Side-chain changes in a minibinder directed at a PepSY-like protein

The target is a PepSY-like domain-containing protein from Nonlabens sp., possibly a single domain of it: MRIAVIFLTFLFTSLSASCQNKQAGKVPDVVIAAFEAKYPGEHDPDFELDAHGYWEAHFKKDGEKYRADFYADGRWRETENSIKDKEIPKAIQKAIEKEFPDRKITEAEHVISATLGEFWDIEFKQKGKNMDVMYRKDGTKV

The starting design is an 89-residue minibinder: VDEEAEKLERMDVREIERMMRLLEEFEEKGGSGEKMPEEMRRMYEDFKEELTILYKAMENGKFDRSDKSDRRLRISIKILMEKMLKELA

The site lies mostly on the target's strands and adjoining loops. Binder helix 3 faces an aromatic patch, formed by target His52, Tyr54 and Tyr71 and bordered by Arg75 and Arg77. Helix 4 crosses the target's acidic Glu78, Glu80, Glu107, Glu109, Asp121, Glu123 and Asp132, then continues toward Met134, Leu116 and Thr115. Every structure and effect described here is computed, and none is measured. Each mutant is built on the best design so far, the incumbent, and compared with it.

Introduced into the starting design, D64V, S66E and K68Y produce a predicted loss in binding. Binder Lys68 forms salt bridges with target Glu107, Glu109 and Glu123, which a neutral tyrosine cannot do. In the preceding loop, Ser66 hydrogen-bonds to target Lys129 and Asp64 grazes it. The mutant has no reliable modelled placement, so the lost charge is only a plausible cause.

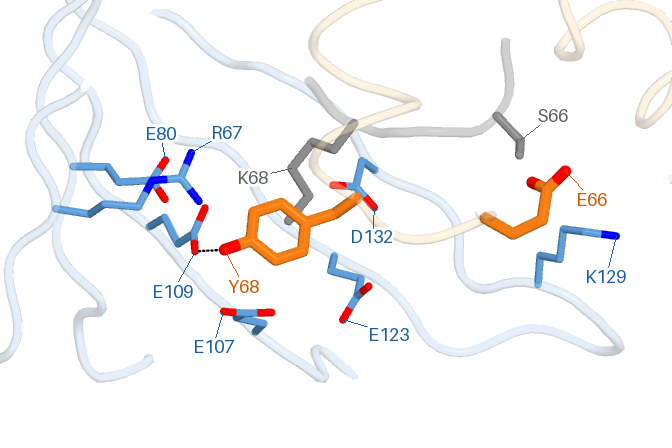
K68Y and S66E near target Glu107, Glu109, Glu123 and Lys129, with old side chains gray, new ones orange and target residues blue. These views use one predicted model apiece and draw its polar contacts as dashes; only those that persist from model to model count as bonds in the text.

Relative to the incumbent, E17P and L80E make the predicted interaction weaker. Binder Glu17 rests against target Met1, and Leu80 against target Thr115. Proline may disrupt helix 2, while glutamate puts a charge where a nonpolar contact was, but the mutant's placement is too uncertain to show either effect.

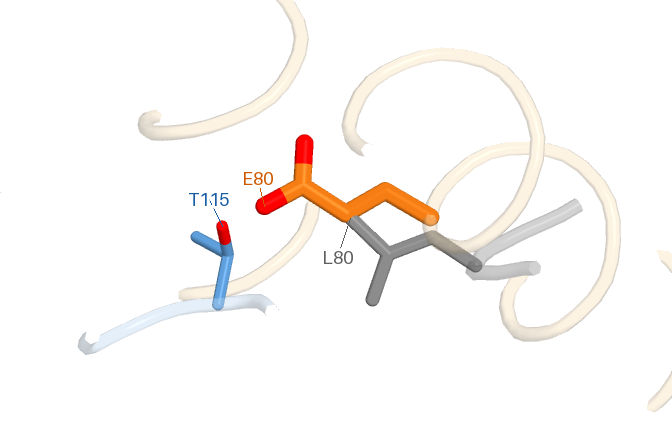
L80E beside target Thr115.

Should L51A and R72T be adopted, the target is expected to be held more weakly. Binder Leu51 only brushes target Leu8, whereas Arg72 pairs with target Glu78, Glu80, Glu109 and Asp121 and lies against Phe119. Threonine has neither the reach nor the charge for this, making it the likelier cause, although no dependable complex emerges.

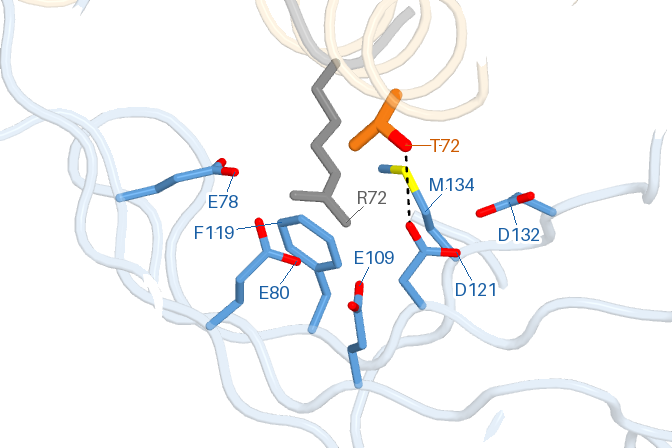
R72T among target Glu78, Glu80, Glu109, Phe119 and Asp121.

D46S and R71K together produce essentially no net change in predicted binding, and the incumbent stays. On helix 3, serine replaces the salt bridge to target Arg75 with a hydrogen bond. On helix 4, lysine keeps the salt bridge to target Asp132 and adds a hydrogen bond to its backbone. The binder shifts and its Lys68 no longer packs against target Asp121, but both changed positions keep their partners, which may explain the tolerance.

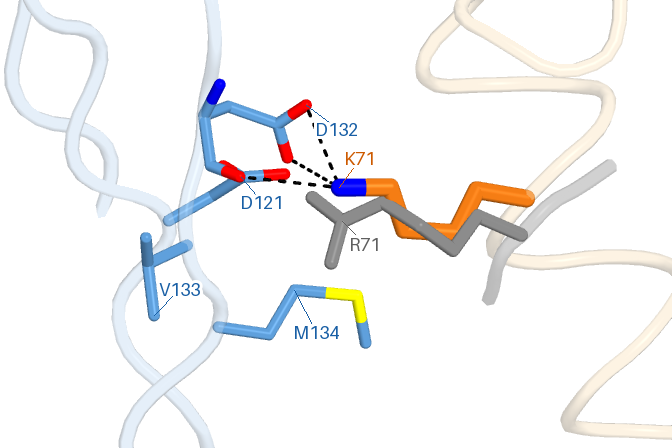
R71K with target Asp132 and Met134.

Against the same incumbent, M20L, E49I and I75L make the predicted interaction stronger. Binder Glu49 lies on target Tyr71 and pairs with Arg75, but sits close to the like charge of Asp73; isoleucine keeps the ring contact and sheds both charge interactions. Binder Leu75 extends the old contact with target Met134 to Leu116 and Val142, while Leu20 gives up methionine's contacts with target Ala4 and Leu8. As the binder settles, its Glu50 gains a hydrogen bond to target Tyr54. Better nonpolar fit and less repulsion may both contribute, and all three changes pass into the new incumbent.

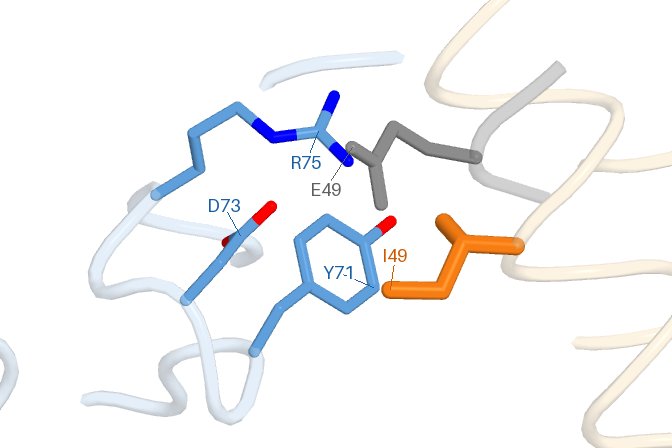
E49I beside target Tyr71, Asp73 and Arg75.

If R41K, L73K and S76V are adopted, the predicted hold on the target loosens. Binder position 41 makes no lasting contact either way, and Val76 meets target Thr115 and Leu116 as serine does. Leu73 skims target His52, Tyr54 and Arg77, whereas lysine skims only the similarly charged Arg77. The binder moves, and although its Ile79 reaches target Thr115, its Glu50, Ile53 and Lys68 lose links to target Tyr54, Tyr71 and Glu123, respectively. The cost seems to be spread across the interface.

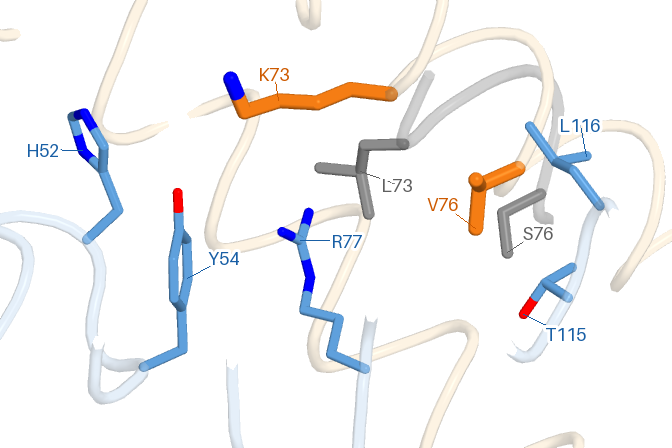
S76V and L73K with target His52, Tyr54, Arg77, Thr115 and Leu116.

Introducing V1L, K56R and K68L produces a loss in computed binding. Binder positions 1 and 56 have no steady partner before or after. Leu68 lies against target Asp121 and Asp132 but forfeits the salt bridges to Glu107, Glu109 and Glu123, and binder Arg71 loses its bridge to Asp132. Nonpolar bulk appears to be a poor substitute for charge on this acidic surface.

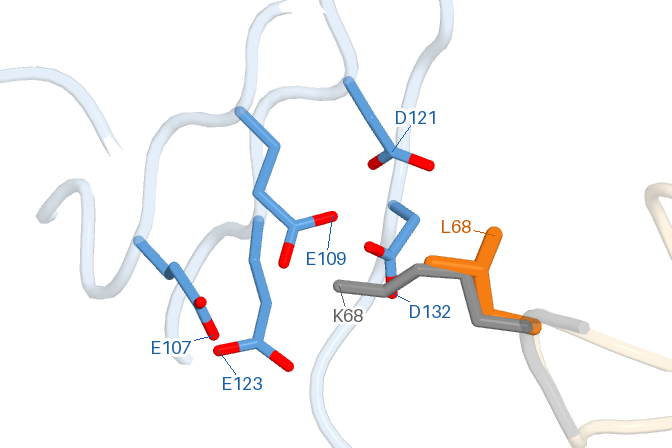
K68L among target Glu107, Glu109, Asp121, Glu123 and Asp132.

Compared with the incumbent, E45Q and R72I make the predicted interaction far weaker. Binder Glu45 has only a glancing contact with target Arg75, so suspicion falls on Arg72, whose salt bridges isoleucine cannot replace. The model finds no trustworthy placement, as with the earlier mutant carrying an uncharged residue at 72.

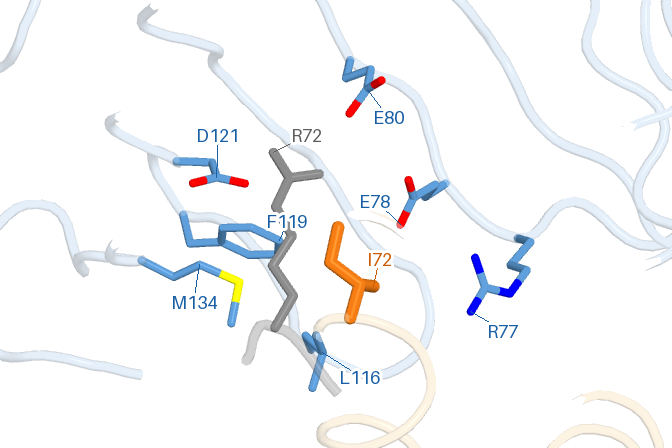
R72I near target Glu78, Glu80, Phe119 and Asp121.

Should E50D and D67R be taken up, the modelled target is held more weakly. The shorter Asp50 keeps the hydrogen bonds to target Tyr54 and Tyr71, but loses glutamate's packing on Tyr71 and its salt bridge to Arg77, suggesting that length matters as well as charge. In the binder's loop, Arg67 gives up aspartate's faint contact with target Lys129.

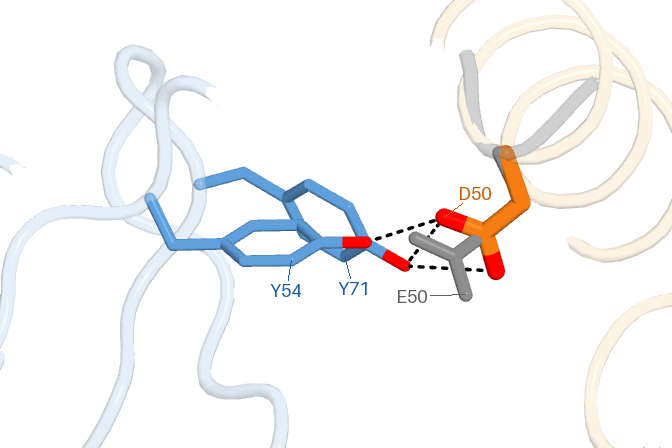
E50D with target Tyr54 and Tyr71, the old binder laid onto the new pose.

In the incumbent, E45D, E50T and L73Y produce a large predicted loss in binding. Aspartate shortens a binder side chain that scarcely reaches target Arg75. Threonine removes the carboxylate that engages target Tyr54, Tyr71 and Arg77, and tyrosine adds bulk beside the same patch. Lost bonds and crowding are both possible, but the complex is too uncertain to distinguish them.

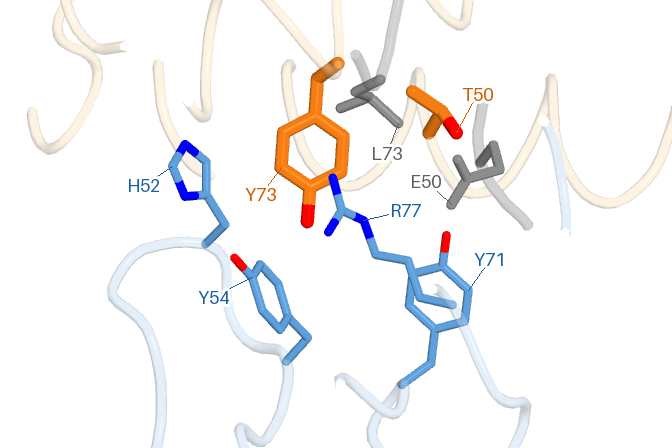
L73Y and E50T near target His52, Tyr54, Tyr71 and Arg77.

A57G and R71V make the computed interaction weaker than the incumbent's. Glycine removes binder Ala57's slight contact with target His52 and may loosen helix 3. Val71 touches target Met134 but cannot pair with Asp132, as both arginine and lysine do. Binder Glu50 also loses its bond to target Tyr54, and Lys68 its bridge to Glu123.

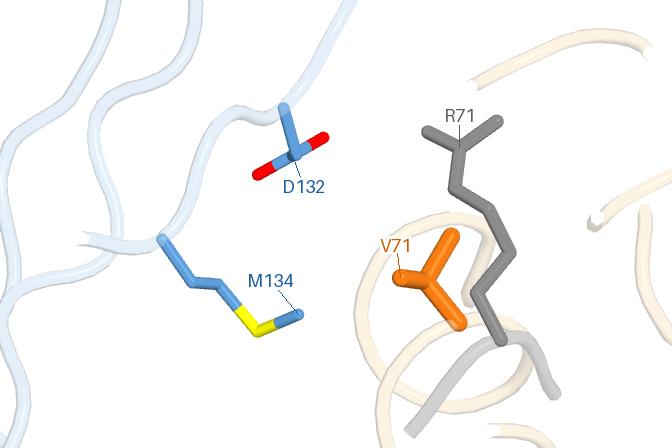
R71V beside target Asp132 and Met134.

With D67N and K83L adopted, the target is predicted to be held less tightly. Binder Asp67 and Lys83 make only marginal contacts, with target Lys129 and Thr115 respectively, and these vanish as the binder shifts. Such small differences do not readily explain the result.

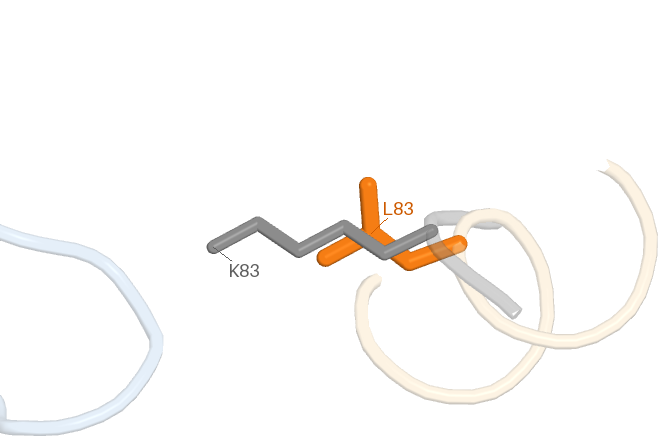
K83L with the old binder laid onto the new pose and no target residue close enough to draw.

Introduced together, K68G, L73A and L75V produce a large loss in predicted binding. All shrink side chains on helix 4, removing Lys68's salt bridges and trimming the leucines that face the target's aromatic patch and its Leu116, Met134 and Val142. Glycine may also destabilize the helix. No credible placement remains from which to apportion the loss.

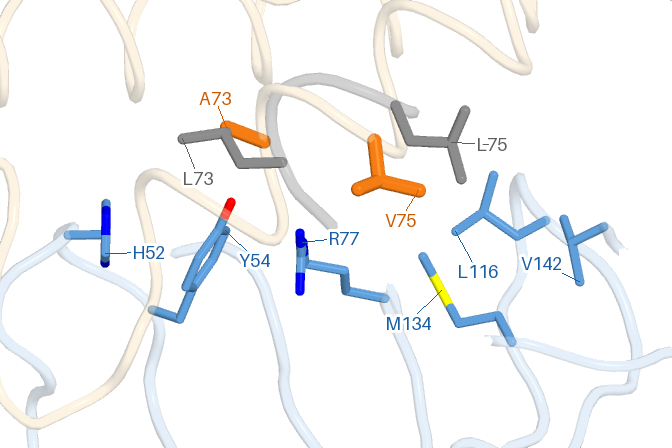
L75V and L73A near target His52, Tyr54, Leu116 and Met134, the mutant laid onto the earlier design's pose.

Relative to the incumbent, K68P, L73F and K83R make the modelled interaction much weaker. Proline removes Lys68's charge from the target's acidic surface, phenylalanine may crowd target His52 and Tyr54, and arginine alters a fringe contact with target Thr115. The mutant cannot be placed reliably, so these remain chemical inferences.

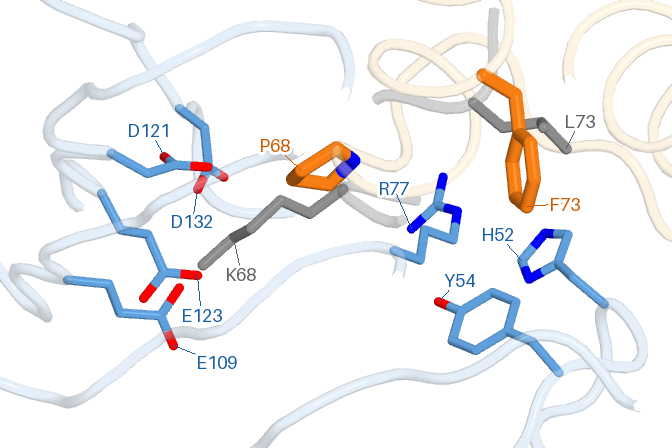
K68P and L73F near target His52, Tyr54, Glu109 and Glu123.

Should I49P, E50Q and K68R be adopted, a weaker hold is predicted. Binder Pro49 still meets target Tyr71 but probably strains helix 3. Gln50 keeps its packing on Tyr71 and bonds to target Thr115, abandoning the polar links to Tyr54, Tyr71 and Arg77, while binder Ile53 leaves Tyr54. Arg68 remains well paired, with target Glu107, Glu109 and Asp121, so the loss may stem more from helix 3.

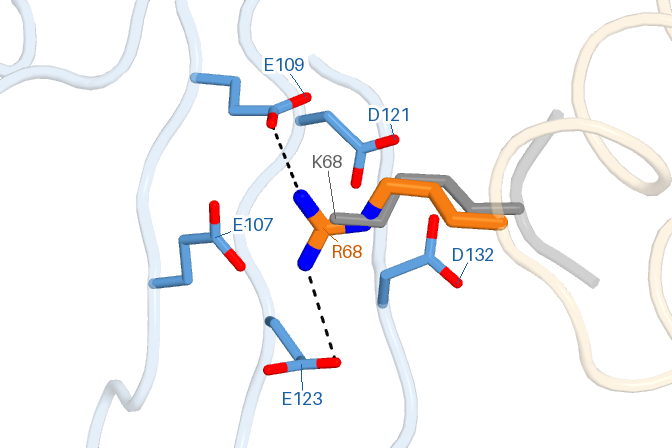
K68R among target Glu107, Glu109, Asp121 and Glu123.

Placed in the incumbent, S66T, D70E and R72K produce a predicted loss in binding. Binder Thr66 gains a hydrogen bond to target Lys129, but Glu70 loses aspartate's bond to target His52. Lys72 retains the bridges to target Glu78 and Glu80 and touches Met134, yet drops Glu109 and Asp121, and binder Leu75 slips off target Leu116. Arginine's broad guanidinium group seems to span these acids better than lysine's amine.

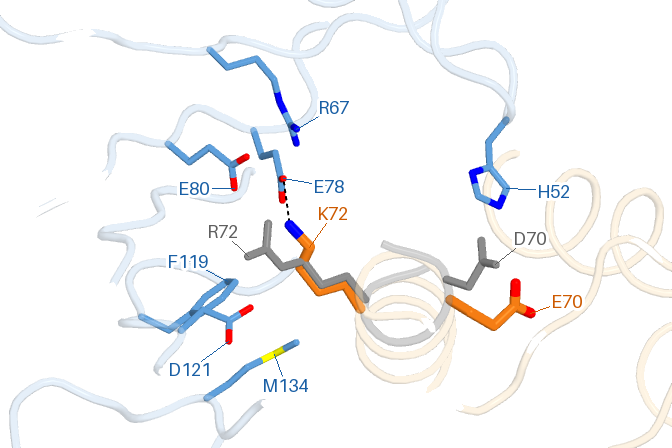
R72K and D70E with target His52, Glu78, Glu80 and Asp121.

D46S and A57F make the predicted interaction stronger than the incumbent's. Binder Ser46 again trades a salt bridge for a hydrogen bond to target Arg75. Where alanine only grazes target His52, Phe57 presses against both Ala51 and His52. In the shifted complex, binder Ile79 gains target Thr115 while Ile53 leaves target Tyr71. The added ring is an attractive explanation, since D46S appeared earlier without a gain, though in different company. Both changes are carried forward.

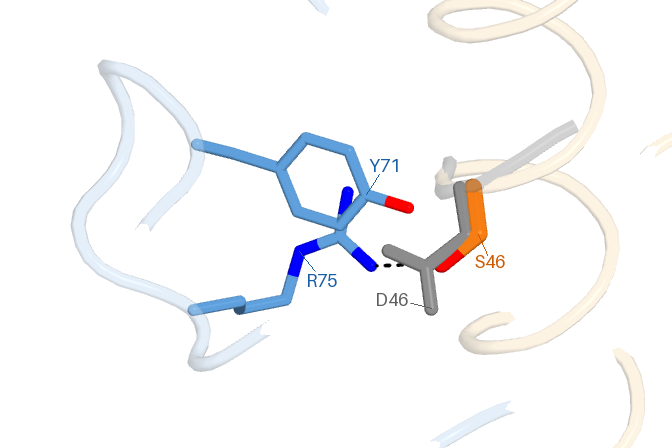
D46S with target Tyr71 and Arg75, the old binder laid onto the new pose.

If F26V, F47L and S69A are adopted into this new incumbent, the target is expected to be held more weakly. Binder Phe26, on helix 2, lies against target Thr9, Phe10 and Leu11, and valine loses these contacts, although binder Glu17 picks up target Met1. Position 47 has no steady target contact, and position 69 brushes target His52 either way. Losing aromatic bulk may cost packing against the target or within the binder.

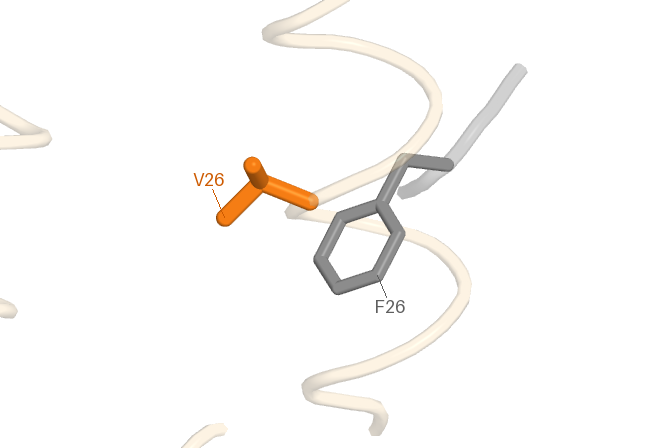
F26V with the old binder laid onto the new pose and no target residue close enough to draw.

Introduced into the incumbent, E45L and I79E produce a predicted gain in binding, and both are kept. Binder Glu45 touches target Leu15 and sits near the like charge of Asp73; leucine has neither interaction and only skims target Arg75. Glu79 lies against target Thr115 and Leu116 as isoleucine does, and binder Leu73 settles onto target His52. Relief of repulsion may help, but the two changes are not separated.

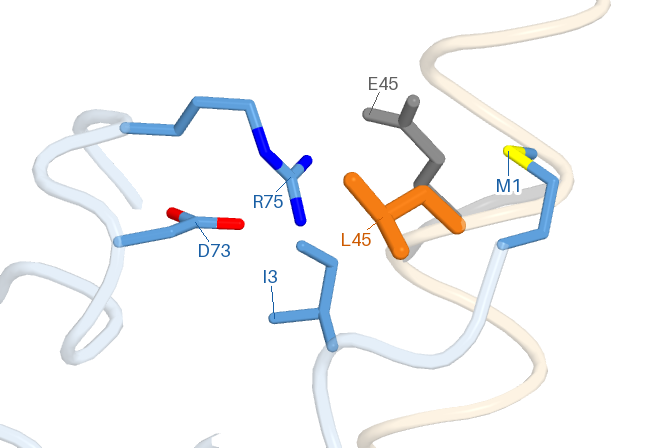
E45L near target Asp73 and Arg75, the old binder laid onto the new pose.

This mutant is the best design overall, carrying M20L, E45L, D46S, E49I, A57F, I75L and I79E. It is predicted to bind far better than the start, with a confidently modelled interface, and its sequence is: VDEEAEKLERMDVREIERMLRLLEEFEEKGGSGEKMPEEMRRMYLSFKIELTILYKFMENGKFDRSDKSDRRLRLSIKELMEKMLKELA

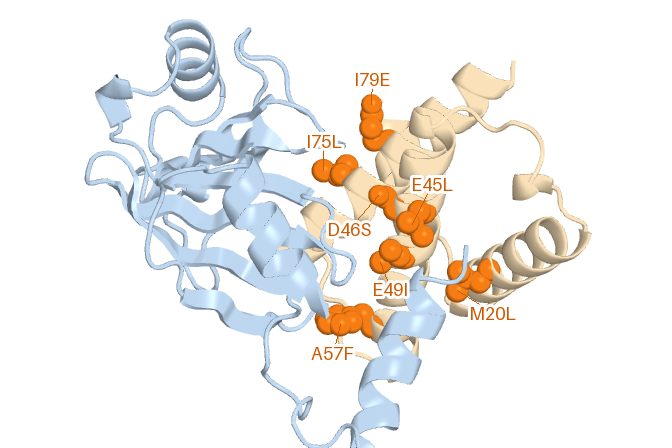
The final complex, with the target pale blue, the binder pale orange and side chains that differ from the start as orange spheres.

The predictions favor a binder that meets the target's acidic strands with long, positive side chains on helix 4: lysine at 68, arginine or lysine at 71, and arginine at 72, despite its nearness to target Arg67. At the aromatic patch they favor glutamate at binder position 50, reaching target Tyr54, Tyr71 and Arg77, and aspartate at 70, bonded to His52. Nonpolar side chains surround these anchors, with binder Ile49 on target Tyr71, Ile53, Phe57 and Leu73 around His52, Leu75 on Leu116 and Met134, and Leu80 on Thr115. Serine suffices at 46. The predictions argue against acidic residues at 45 and 49 near target Asp73, uncharged residues at 68, 71 or 72, a shorter or neutral side chain at 50, and proline or glycine in the contacting helices. Because every mutant combines changes, each of these preferences is an inference from the series as a whole.